# Copper chaperone PCu(A)C and a nanobody, one substitution at a time

Target, copper chaperone PCu(A)C from Thermodesulfobacteriota: MKKTILPLILFFALARFSYAEDSIVISDAWVREVPPGTSVSAVYMTIENKGKYDDKLISMSSDVAESTELHMSKVDENGVATMEMIKILDLPRGEAVEFKPGGMHIMLIGLKESLVGKDSVKLNLKFEKSEVVEVKAPVKSTKNSGSGHHH

Starting nanobody, numbered sequentially along the chain: QVQLVESGGGLVQPGGSLRLSCAASGFAFYDYSMGWFRQDPGKEREFVAALNAVDDFAAYADSVKGRFTISRDNAKNTLYLQMNNPKPEDTAVYYCARLPPYSWDTRPSGIDYWGQGTQVTVSS

Backbone model:
């Protein structure tokens, strides 16, 4: 008689380590509409880390652009404007980061297609710890910029 | 070749209004941040307003906030400065300026092309 020992795998130890996958919440995402022939645009959103651990946004991509960069725009008290590229964005646990005109934004560089009449743009956000998040950002005009432009 | 041609300068009374225009040609107008600067005789050019190509955000010098509005008409390749409630200290030569590609640096040294200027005189 052959010894058939089937290892009893502890089934409950495999269950549901998906909690970390729900730690990043994206809200109020949108893309600035730009005229045909324009090579750049911007993406805005709020990123909230609702998880137990600090995380980082380490890269972004979109099929509509040759490249993406995270930038911070500033205007000092003397009216001097500057813009700085951010390679890695810290996302402390329990905190939200808002991207908005005149502040932080994702720059879409080398647009491969017109955004006019496009409903939305997809972005992939890659984090240090969390799973990749796909964001569907509606295309909106900035002519009515400010309050009430969020969808 | 890049060209920036200002117009709309002249004499205005305090509390009135004036609109400056800058007709741009020779480049993809939408892709460049642009601004308005001004200069008093014997002084350096000073920042007035700029429009960021990336996010269409408008930045203003503190001295003009709430009175001046920068805008553009991309169909006409034209930048505007609406000057409401001008004051005698707003008297200057006003210059249209283009920033380098993907740049957002409104120091005069950060400008790659200047217009020839238009005189604005606010009567005292």
């Amino acid at each position: 008689m052959k010894k058939t020992i089937l290892p009893l795998i502890l089934f409950f130890a495999l269950a549901r380590f998906s909690y970390a996958e729900d730690s990043i919440v994206i809200s109020d995402a949108w893309v600035r509409e730009v005229p045909p022939g324009t090579s750049v645009s911007a993406v805005y959103m709020t990123i909230e880390n609702k998880g137990k651990y600090d995380d980082k946004l380490i890269s972004m991509s979109s099929d509509v652009a040759e490249s993406t960069e995270l930038h911070m725009s500033k205007v000092d008290e003397n009216g001097v404007a500057t813009m700085e590229m951010i390679k890695i964005l810290d996302l402390p646990r329990g905190e939200a980061v808002e991207f908005k005109p005149g502040g932080m934004h994702i720059m879409l560089i080398g647009l491969k297609e017109s955004l006019v009449g496009k409903d939305s743009v997809k972005l992939n956000l890659k984090f240090e710890k969390s799973e990749v998040v796909e964001v569907k950002a509606p295309v909106k005009s900035t002519k009515n910029s400010g309050s009430g432009h969020h969808h | 070749q890049v060209q920036l041609v200002e117009s709309g300068g002249g004499l205005v009374q305090p509390g009135g209004s004036l609109r400056l225009s800058c007709a741009a040609s020779g480049f993809a107008f939408y892709d460049y941040s642009m601004g308005w600067f001004r200069q008093d005789p014997g002084k350096e050019r000073e920042f007035v307003a700029a429009l960021n190509a990336v996010d269409d955000f408008a930045a203003y010098a503190d001295s003009v906030k709430g009175r001046f509005t920068i805008s553009r008409d991309n169909a006409k390749n034209t930048l505007y400065l609406q000057m409401n409630n001008p004051k005698p200290e707003d008297t200057a030569v006003y210059y249209c300026a283009r920033l380098p590609p993907y740049s957002w640096d409104t120091r005069p040294s950060g400008i790659d092309y200047w217009g020839q200027g238009t005189q604005v005189t606010v009567s005292s």

Everything below, structures and outcomes alike, was computed by models, and none of it has been tested in the lab.

## 1. Y30S + W104L

This candidate changed two loops of the starting design. Tyr30, in CDR1, lay against the target's Pro35 and Thr38. Trp104, in CDR3, covered the target's Ser73, Ala81, Thr82 and Met83, and its backbone paired with that of Thr82 and Met83.

The calculation strongly disfavored the pair, so the starting design remained the best design so far. The model could not place either new side chain with confidence. With no reliable interface to read, the loss can't be assigned to one substitution or the other.

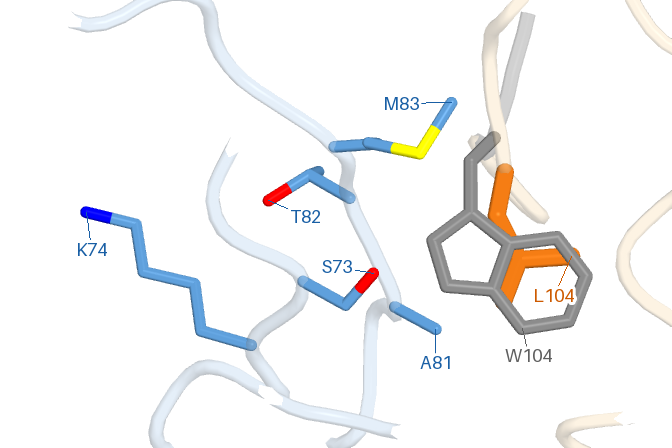
Close-up of W104L, with the old side chain in gray, the new one in orange and the target's Ser73, Lys74, Ala81, Thr82 and Met83 in blue. In every panel, a dashed line is a polar contact in that particular model; the discussion ignores those that don't recur across predictions.

## 2. A28T + P101R

Ala28 in CDR1 and Pro101 in CDR3 were both replaced. Neither had a steady contact with the target.

The modelled interaction got stronger, and this candidate became the best design so far. Arg101 now hydrogen-bonded to the target's Ser39, while Thr28 only grazed the target's Gly37. The binder's Phe47 lost its contact with the target's Gly79. The long, polar arginine probably helped by reaching a partner that proline had not, but the two substitutions were never separated.

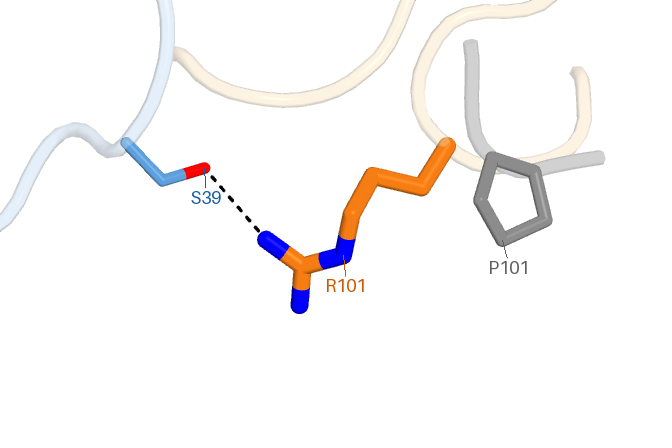
Close-up of P101R, with the target's Ser39 drawn.

## 3. N52F

Asn52 sits in CDR2, where it came only marginally close to the target's Ser73 and Met83. Here it became phenylalanine.

This candidate was expected to be a weaker binder, and the best design so far was kept. Phe52 did gain contacts with the target's Ser73 and Ala81, but the whole pose shifted. The binder's Ala53 lost its backbone hydrogen bond to the target's Arg32, and Val54 let go of His105 and Met107 while picking up Val40 and Ser41. The likely reason is size: the bulky ring won local contact at its neighbors' expense.

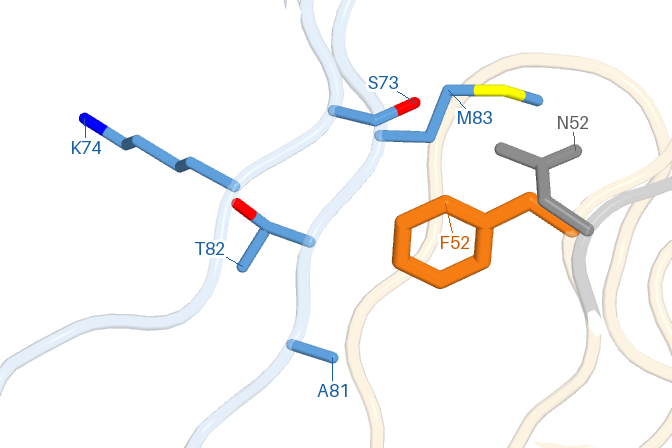
Close-up of N52F, with the target's Ser73, Lys74, Ala81, Thr82 and Met83 drawn.

## 4. Y30S

Here the CDR1 substitution from the first trial appeared alone, in the best design so far. Tyr30 was resting on the target's Pro35.

The calculation favored serine, and the candidate was carried forward. Ser30 touched the target's Pro35 and Thr38 and added a hydrogen bond to Thr38. The binder's Phe47 regained Gly79, although Val54 lost His105. Serine is small and polar, which probably suits this spot next to a threonine. In this background, at least, Y30S did no harm.

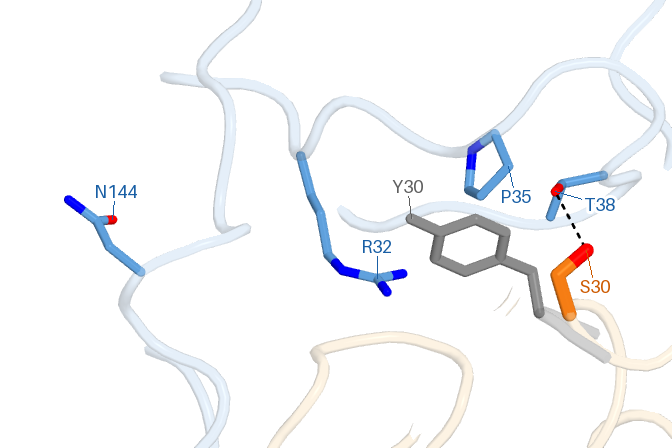
Close-up of Y30S, with the target's Arg32, Pro35, Thr38 and Asn144 drawn.

## 5. F57L + T106V

Phe57, in CDR2, lay on the target's Pro101 and Gly102. Thr106, in CDR3, paired with the target's Ala81 backbone to backbone, and its side chain also hydrogen-bonded to the Ala81 backbone.

The predicted binding was far weaker, and the best design so far stood. Leu57 kept Pro101 but lost Gly102. Val106 kept the backbone pairing and touched the target's Val80 and Ala81, but its side chain no longer formed a hydrogen bond. Valine has no hydroxyl group to form one, which may be part of the cost, though F57L could share it.

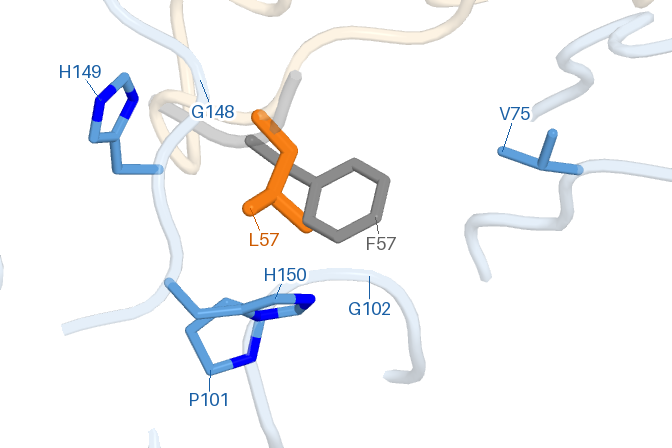
Close-up of F57L, with the target's Val75, Pro101, Gly102, Gly148, His149 and His150 drawn.

## 6. D105E + T106V

T106V returned with a different partner. Asp105, the CDR3 residue just before Thr106, made only slight contact with the target's Ala81 and Thr82. Thr106 held the Ala81 hydrogen bonds described above.

Again the modelled interaction became much weaker, and nothing was carried forward. Neither new residue could be placed reliably, so the contacts don't explain the loss. T106V had now been part of two large losses, but never alone.

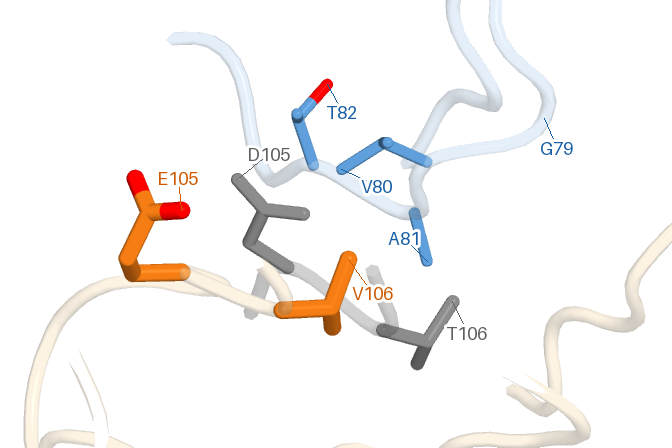
Close-up of T106V and D105E, with the target's Gly79, Val80, Ala81 and Thr82 drawn.

## 7. D56L + Y102F

Asp56, in CDR2, formed a salt bridge with the target's Arg32. Tyr102, in CDR3, sat against the target's Val40, Met107 and Ile109.

A weaker binder was expected, and the best design so far was unchanged. Leu56 still touched Arg32, but the salt bridge was gone. Phe102 kept Val40 and Ile109 and lost Met107. Swapping a negative charge for a greasy side chain beside an arginine is the likelier problem, but the pair leaves that open.

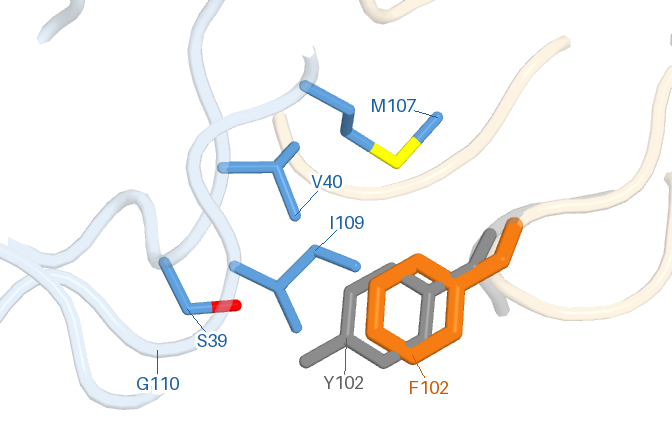
Close-up of Y102F, with the target's Ser39, Val40, Met107, Ile109 and Gly110 drawn.

## 8. T106W

Thr106 was replaced on its own this time, by tryptophan. It still held its backbone pairing and side-chain hydrogen bond with the target's Ala81.

The calculation heavily disfavored this candidate, and the best design so far remained in place. No trustworthy position emerged for Trp106. Tryptophan is far larger than threonine, so crowding is a reasonable suspicion, but the model shows no contacts to confirm it.

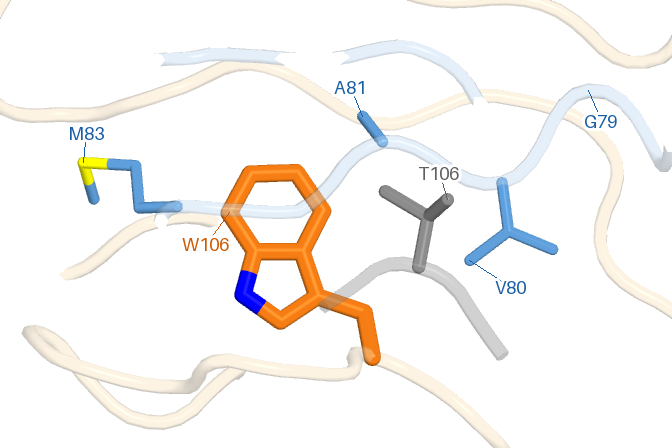
Close-up of T106W, with the target's Gly79, Val80, Ala81 and Met83 drawn.

## 9. F57N

Phe57 in CDR2, which touched the target's Pro101 and Gly102, became asparagine.

The predicted strength hardly moved, and without a gain the substitution was not kept. Asn57 stayed on Gly102 and gave up Pro101. A large aromatic side chain therefore seems dispensable here, at least when asparagine takes its place.

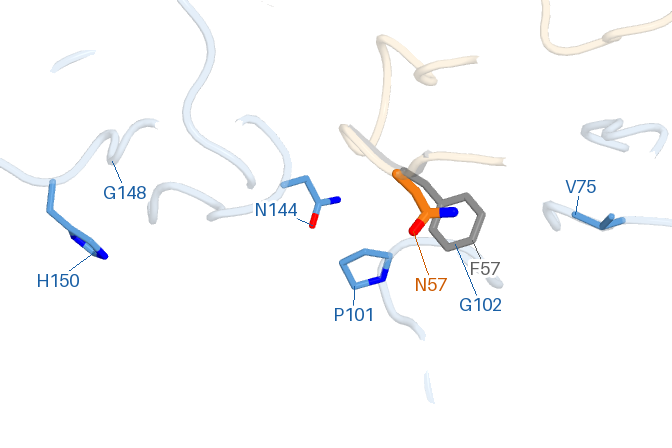
Close-up of F57N, with the target's Val75, Pro101, Gly102, Asn144, Gly148 and His150 drawn.

## 10. L99V + S103K

Both residues belong to CDR3, and neither Leu99 nor Ser103 had a steady contact with the target.

This candidate was expected to be a stronger binder and became the best design so far. The new side chains explain little: Val99 still touched nothing on the target, and Lys103 only skimmed Met83. Nearby, the binder's Tyr102 gained a hydrogen bond to the target's Ser39, while Phe47 lost Gly79. The benefit may be indirect, and the two substitutions can't be told apart.

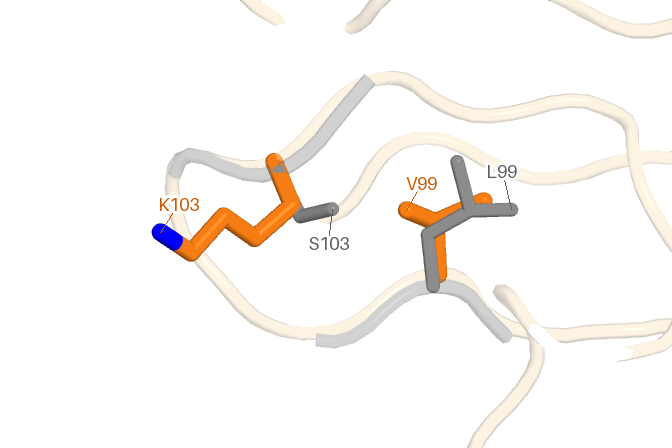
Close-up of S103K and L99V, where no target residue is close enough to be drawn.

## 11. V54A + D105Y

Val54, in CDR2, touched the target's Val40, Ala42, His105 and Met107, and its backbone hydrogen-bonded to Arg32. Asp105 in CDR3 was only lightly in contact with Val80, Ala81 and Thr82.

The modelled interaction weakened greatly, so the best design so far held. Neither replacement had a dependable placement. Alanine offers less hydrophobic surface than valine, which may have hurt, but the bulky Tyr105 is just as open to blame.

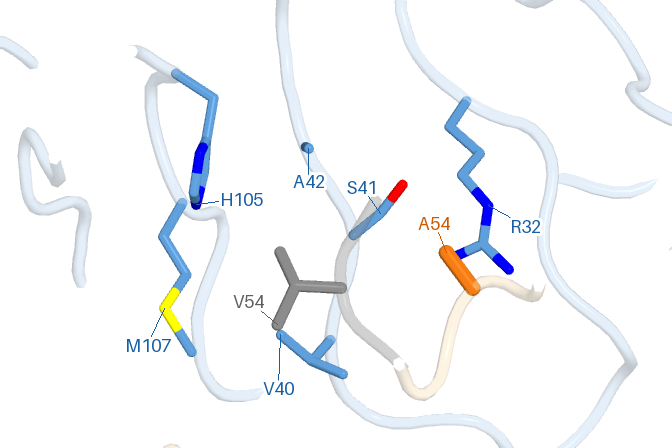
Close-up of V54A, the variant laid onto the earlier design's pose, with the target's Arg32, Val40, Ser41, Ala42, His105 and Met107 drawn.

## 12. D56W

Asp56, the CDR2 partner of the target's Arg32 in a salt bridge, was replaced alone by tryptophan.

Weaker binding was predicted, and the best design so far stayed. Trp56 still lay on Arg32, but without the salt bridge. As with leucine at this position, contact without a negative charge was probably a poor substitute.

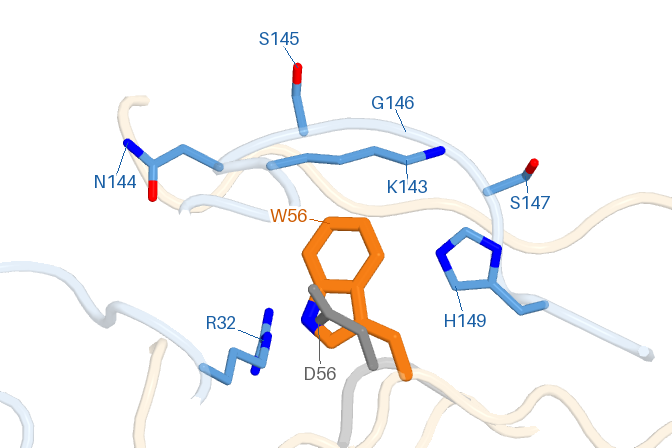
Close-up of D56W, with the target's Arg32, Lys143, Asn144, Ser145, Gly146, Ser147 and His149 drawn.

## 13. A53V + W104L

Ala53, in CDR2, gave a backbone hydrogen bond to the target's Arg32. Trp104, in CDR3, covered Ala81, Thr82 and Met83 and paired with Met83 through its backbone.

The calculation saw no real difference, so the best design so far was retained. Val53 kept its hydrogen bond. Leu104 kept Ala81, Thr82 and the backbone pairing, losing only its side-chain contact with Met83. The binder's Asn52 gained a hydrogen bond to Ser73, and Asp55 lost Tyr44. Leucine is also hydrophobic, which may be why it was tolerated here, unlike in the first pairing with Y30S.

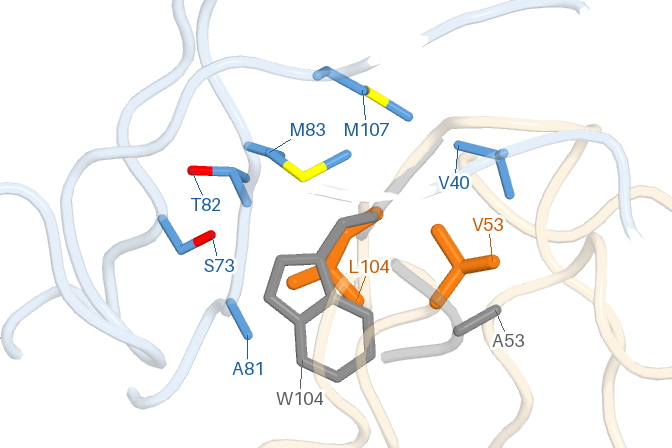
Close-up of W104L and A53V, with the target's Val40, Ser73, Ala81, Thr82, Met83 and Met107 drawn.

## 14. A53V + A58P

A53V came back, now with a proline at position 58. Ala53 hydrogen-bonded to the target's Arg32 through its backbone, while Ala58, also in CDR2, had no steady target contact.

Predicted binding was essentially level, and the best design so far did not change. Val53 preserved the hydrogen bond, and Pro58 touched nothing on the target. The binder's Asn52 and Arg101 gained hydrogen bonds to Ser73 and Ser39, while Asp55 lost Tyr44. These shifts brought no predicted net gain.

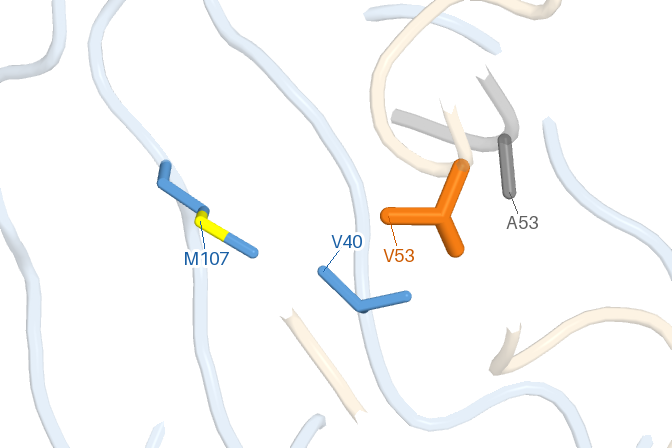
Close-up of A53V, with the target's Val40 and Met107 drawn.

## 15. S30N + A53I

Ser30, in CDR1, touched the target's Pro35 and Thr38 and hydrogen-bonded to Thr38. Ala53 offered its backbone to Arg32.

The candidate was expected to bind less well, and it was set aside. Asn30 kept both contacts but not the hydrogen bond, while Ile53 kept its own. The lost bond may account for the drop, but the bulkier Ile53 can't be ruled out.

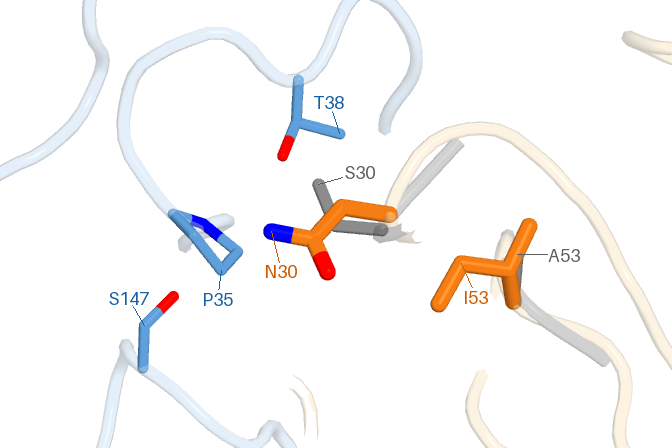
Close-up of S30N and A53I, with the target's Pro35, Thr38 and Ser147 drawn.

## 16. S30E + D56E

Two acidic side chains went in together: one for Ser30, with its Pro35 and Thr38 contacts, and one for Asp56, with its salt bridge to the target's Arg32.

Much weaker binding was predicted, and the best design so far survived. Glu56 kept the salt bridge and added a hydrogen bond to the target's Thr142. Glu30 kept only Thr38, losing Pro35 and the hydrogen bond. The visible losses lie mostly around position 30, where a larger, charged side chain may fit poorly, but they hardly account for so large a drop.

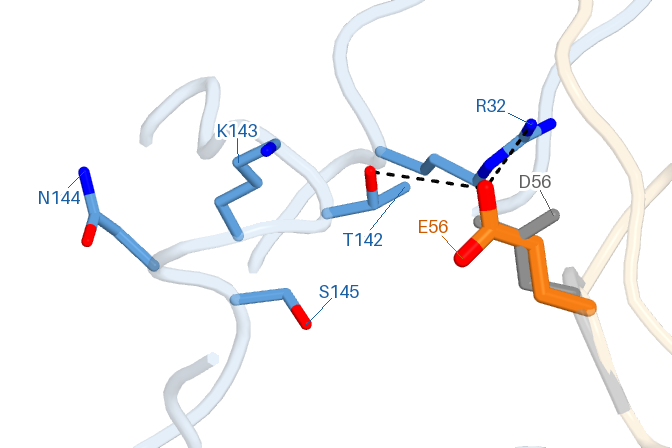
Close-up of D56E, with the target's Arg32, Thr142, Lys143, Asn144 and Ser145 drawn.

## 17. D55N + Y102D

Asp55, in CDR2, touched the target's Tyr44 and Pro101, and its side chain hydrogen-bonded to the Gly102 backbone. Tyr102, in CDR3, sat on Val40, Met107 and Ile109 and hydrogen-bonded to Ser39.

This candidate was strongly disfavored, leaving the best design so far as it was. Neither residue was placed with any certainty. A charged aspartate would be expected to suit the hydrophobic surroundings of Tyr102 badly, though D55N may have contributed.

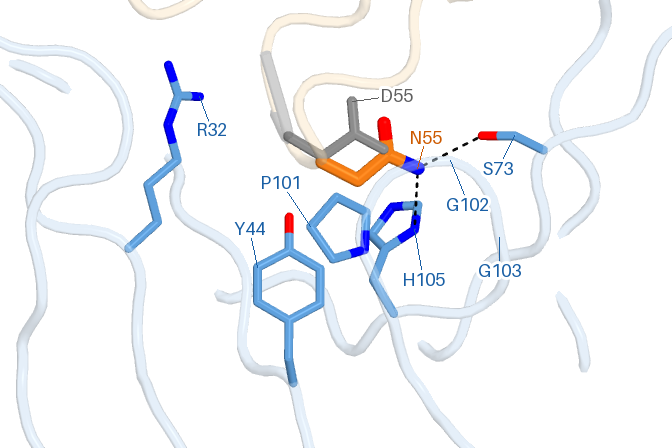
Close-up of D55N, with the target's Arg32, Tyr44, Ser73, Pro101, Gly102, Gly103 and His105 drawn.

## 18. S30I + D105Q

Ser30 still had its contacts with the target's Pro35 and Thr38 and its hydrogen bond to Thr38. Asp105 remained only lightly in touch with Val80, Ala81 and Thr82.

The predicted interaction was far weaker, and the substitutions were not kept. The model gave no firm position for either side chain. Isoleucine can't form serine's side-chain hydrogen bond, a plausible part of the loss, but D105Q is confounded with it.

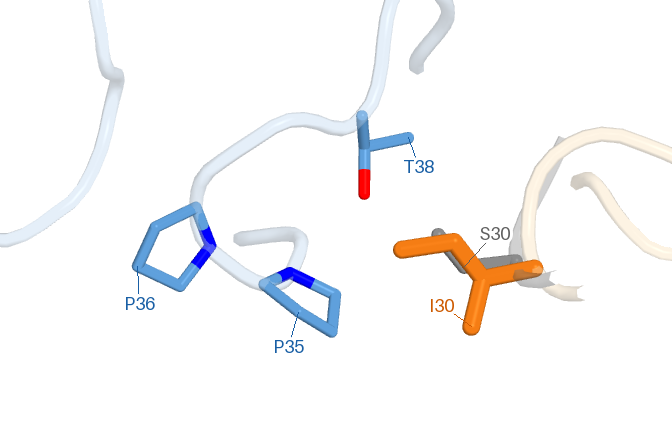
Close-up of S30I, with the target's Pro35, Pro36 and Thr38 drawn.

## The best design overall

The candidate from trial 10 finished as the best, carrying A28T, Y30S, L99V, P101R and S103K. It was predicted to bind far more strongly than the starting nanobody: QVQLVESGGGLVQPGGSLRLSCAASGFTFSDYSMGWFRQDPGKEREFVAALNAVDDFAAYADSVKGRFTISRDNAKNTLYLQMNNPKPEDTAVYYCARVPRYKWDTRPSGIDYWGQGTQVTVSS

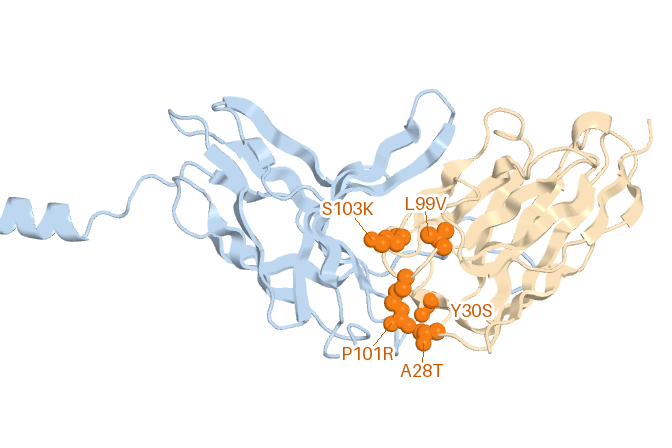
The whole final complex, with the target in pale blue, the binder in pale orange and the side chains that differ from the start as orange spheres.

## What this target wants from a binder

The predictions favor an acidic side chain at position 56, facing the target's Arg32. Leucine and tryptophan touched the arginine but lost the salt bridge, and both candidates were weaker. Glutamate kept it, but was tried only alongside S30E.

At position 106, threonine is the safest choice, because it bonds to the Ala81 backbone with both its own backbone and its side chain. Tryptophan failed alone, and valine failed in two pairs. Its neighbor Asp105 also looks worth keeping: all three replacements came with large losses, though never alone.

Position 30 favors a small, polar serine near Pro35 and Thr38. Asparagine, glutamate and isoleucine all appeared in weaker candidates, each with a partner. Position 102 appears to want an aromatic residue against Val40, Met107 and Ile109, with tyrosine also able to reach Ser39. Val54 and Asp55 have rich contacts and are best left alone, although neither was tested by itself.

Some positions are more forgiving. Asparagine could replace Phe57, valine at 53 was neutral in two pairs, and leucine at 104 was tolerated in one background but not in another. Extra bulk at position 52 is best avoided, since phenylalanine there disturbed its neighbors.

Finally, useful changes need not sit in the middle of the interface. Both improved pairs replaced residues without steady target contacts, and Arg101's hydrogen bond to Ser39 was not a lasting feature of the final model. Contacts are a guide to these predictions, not a full explanation of them.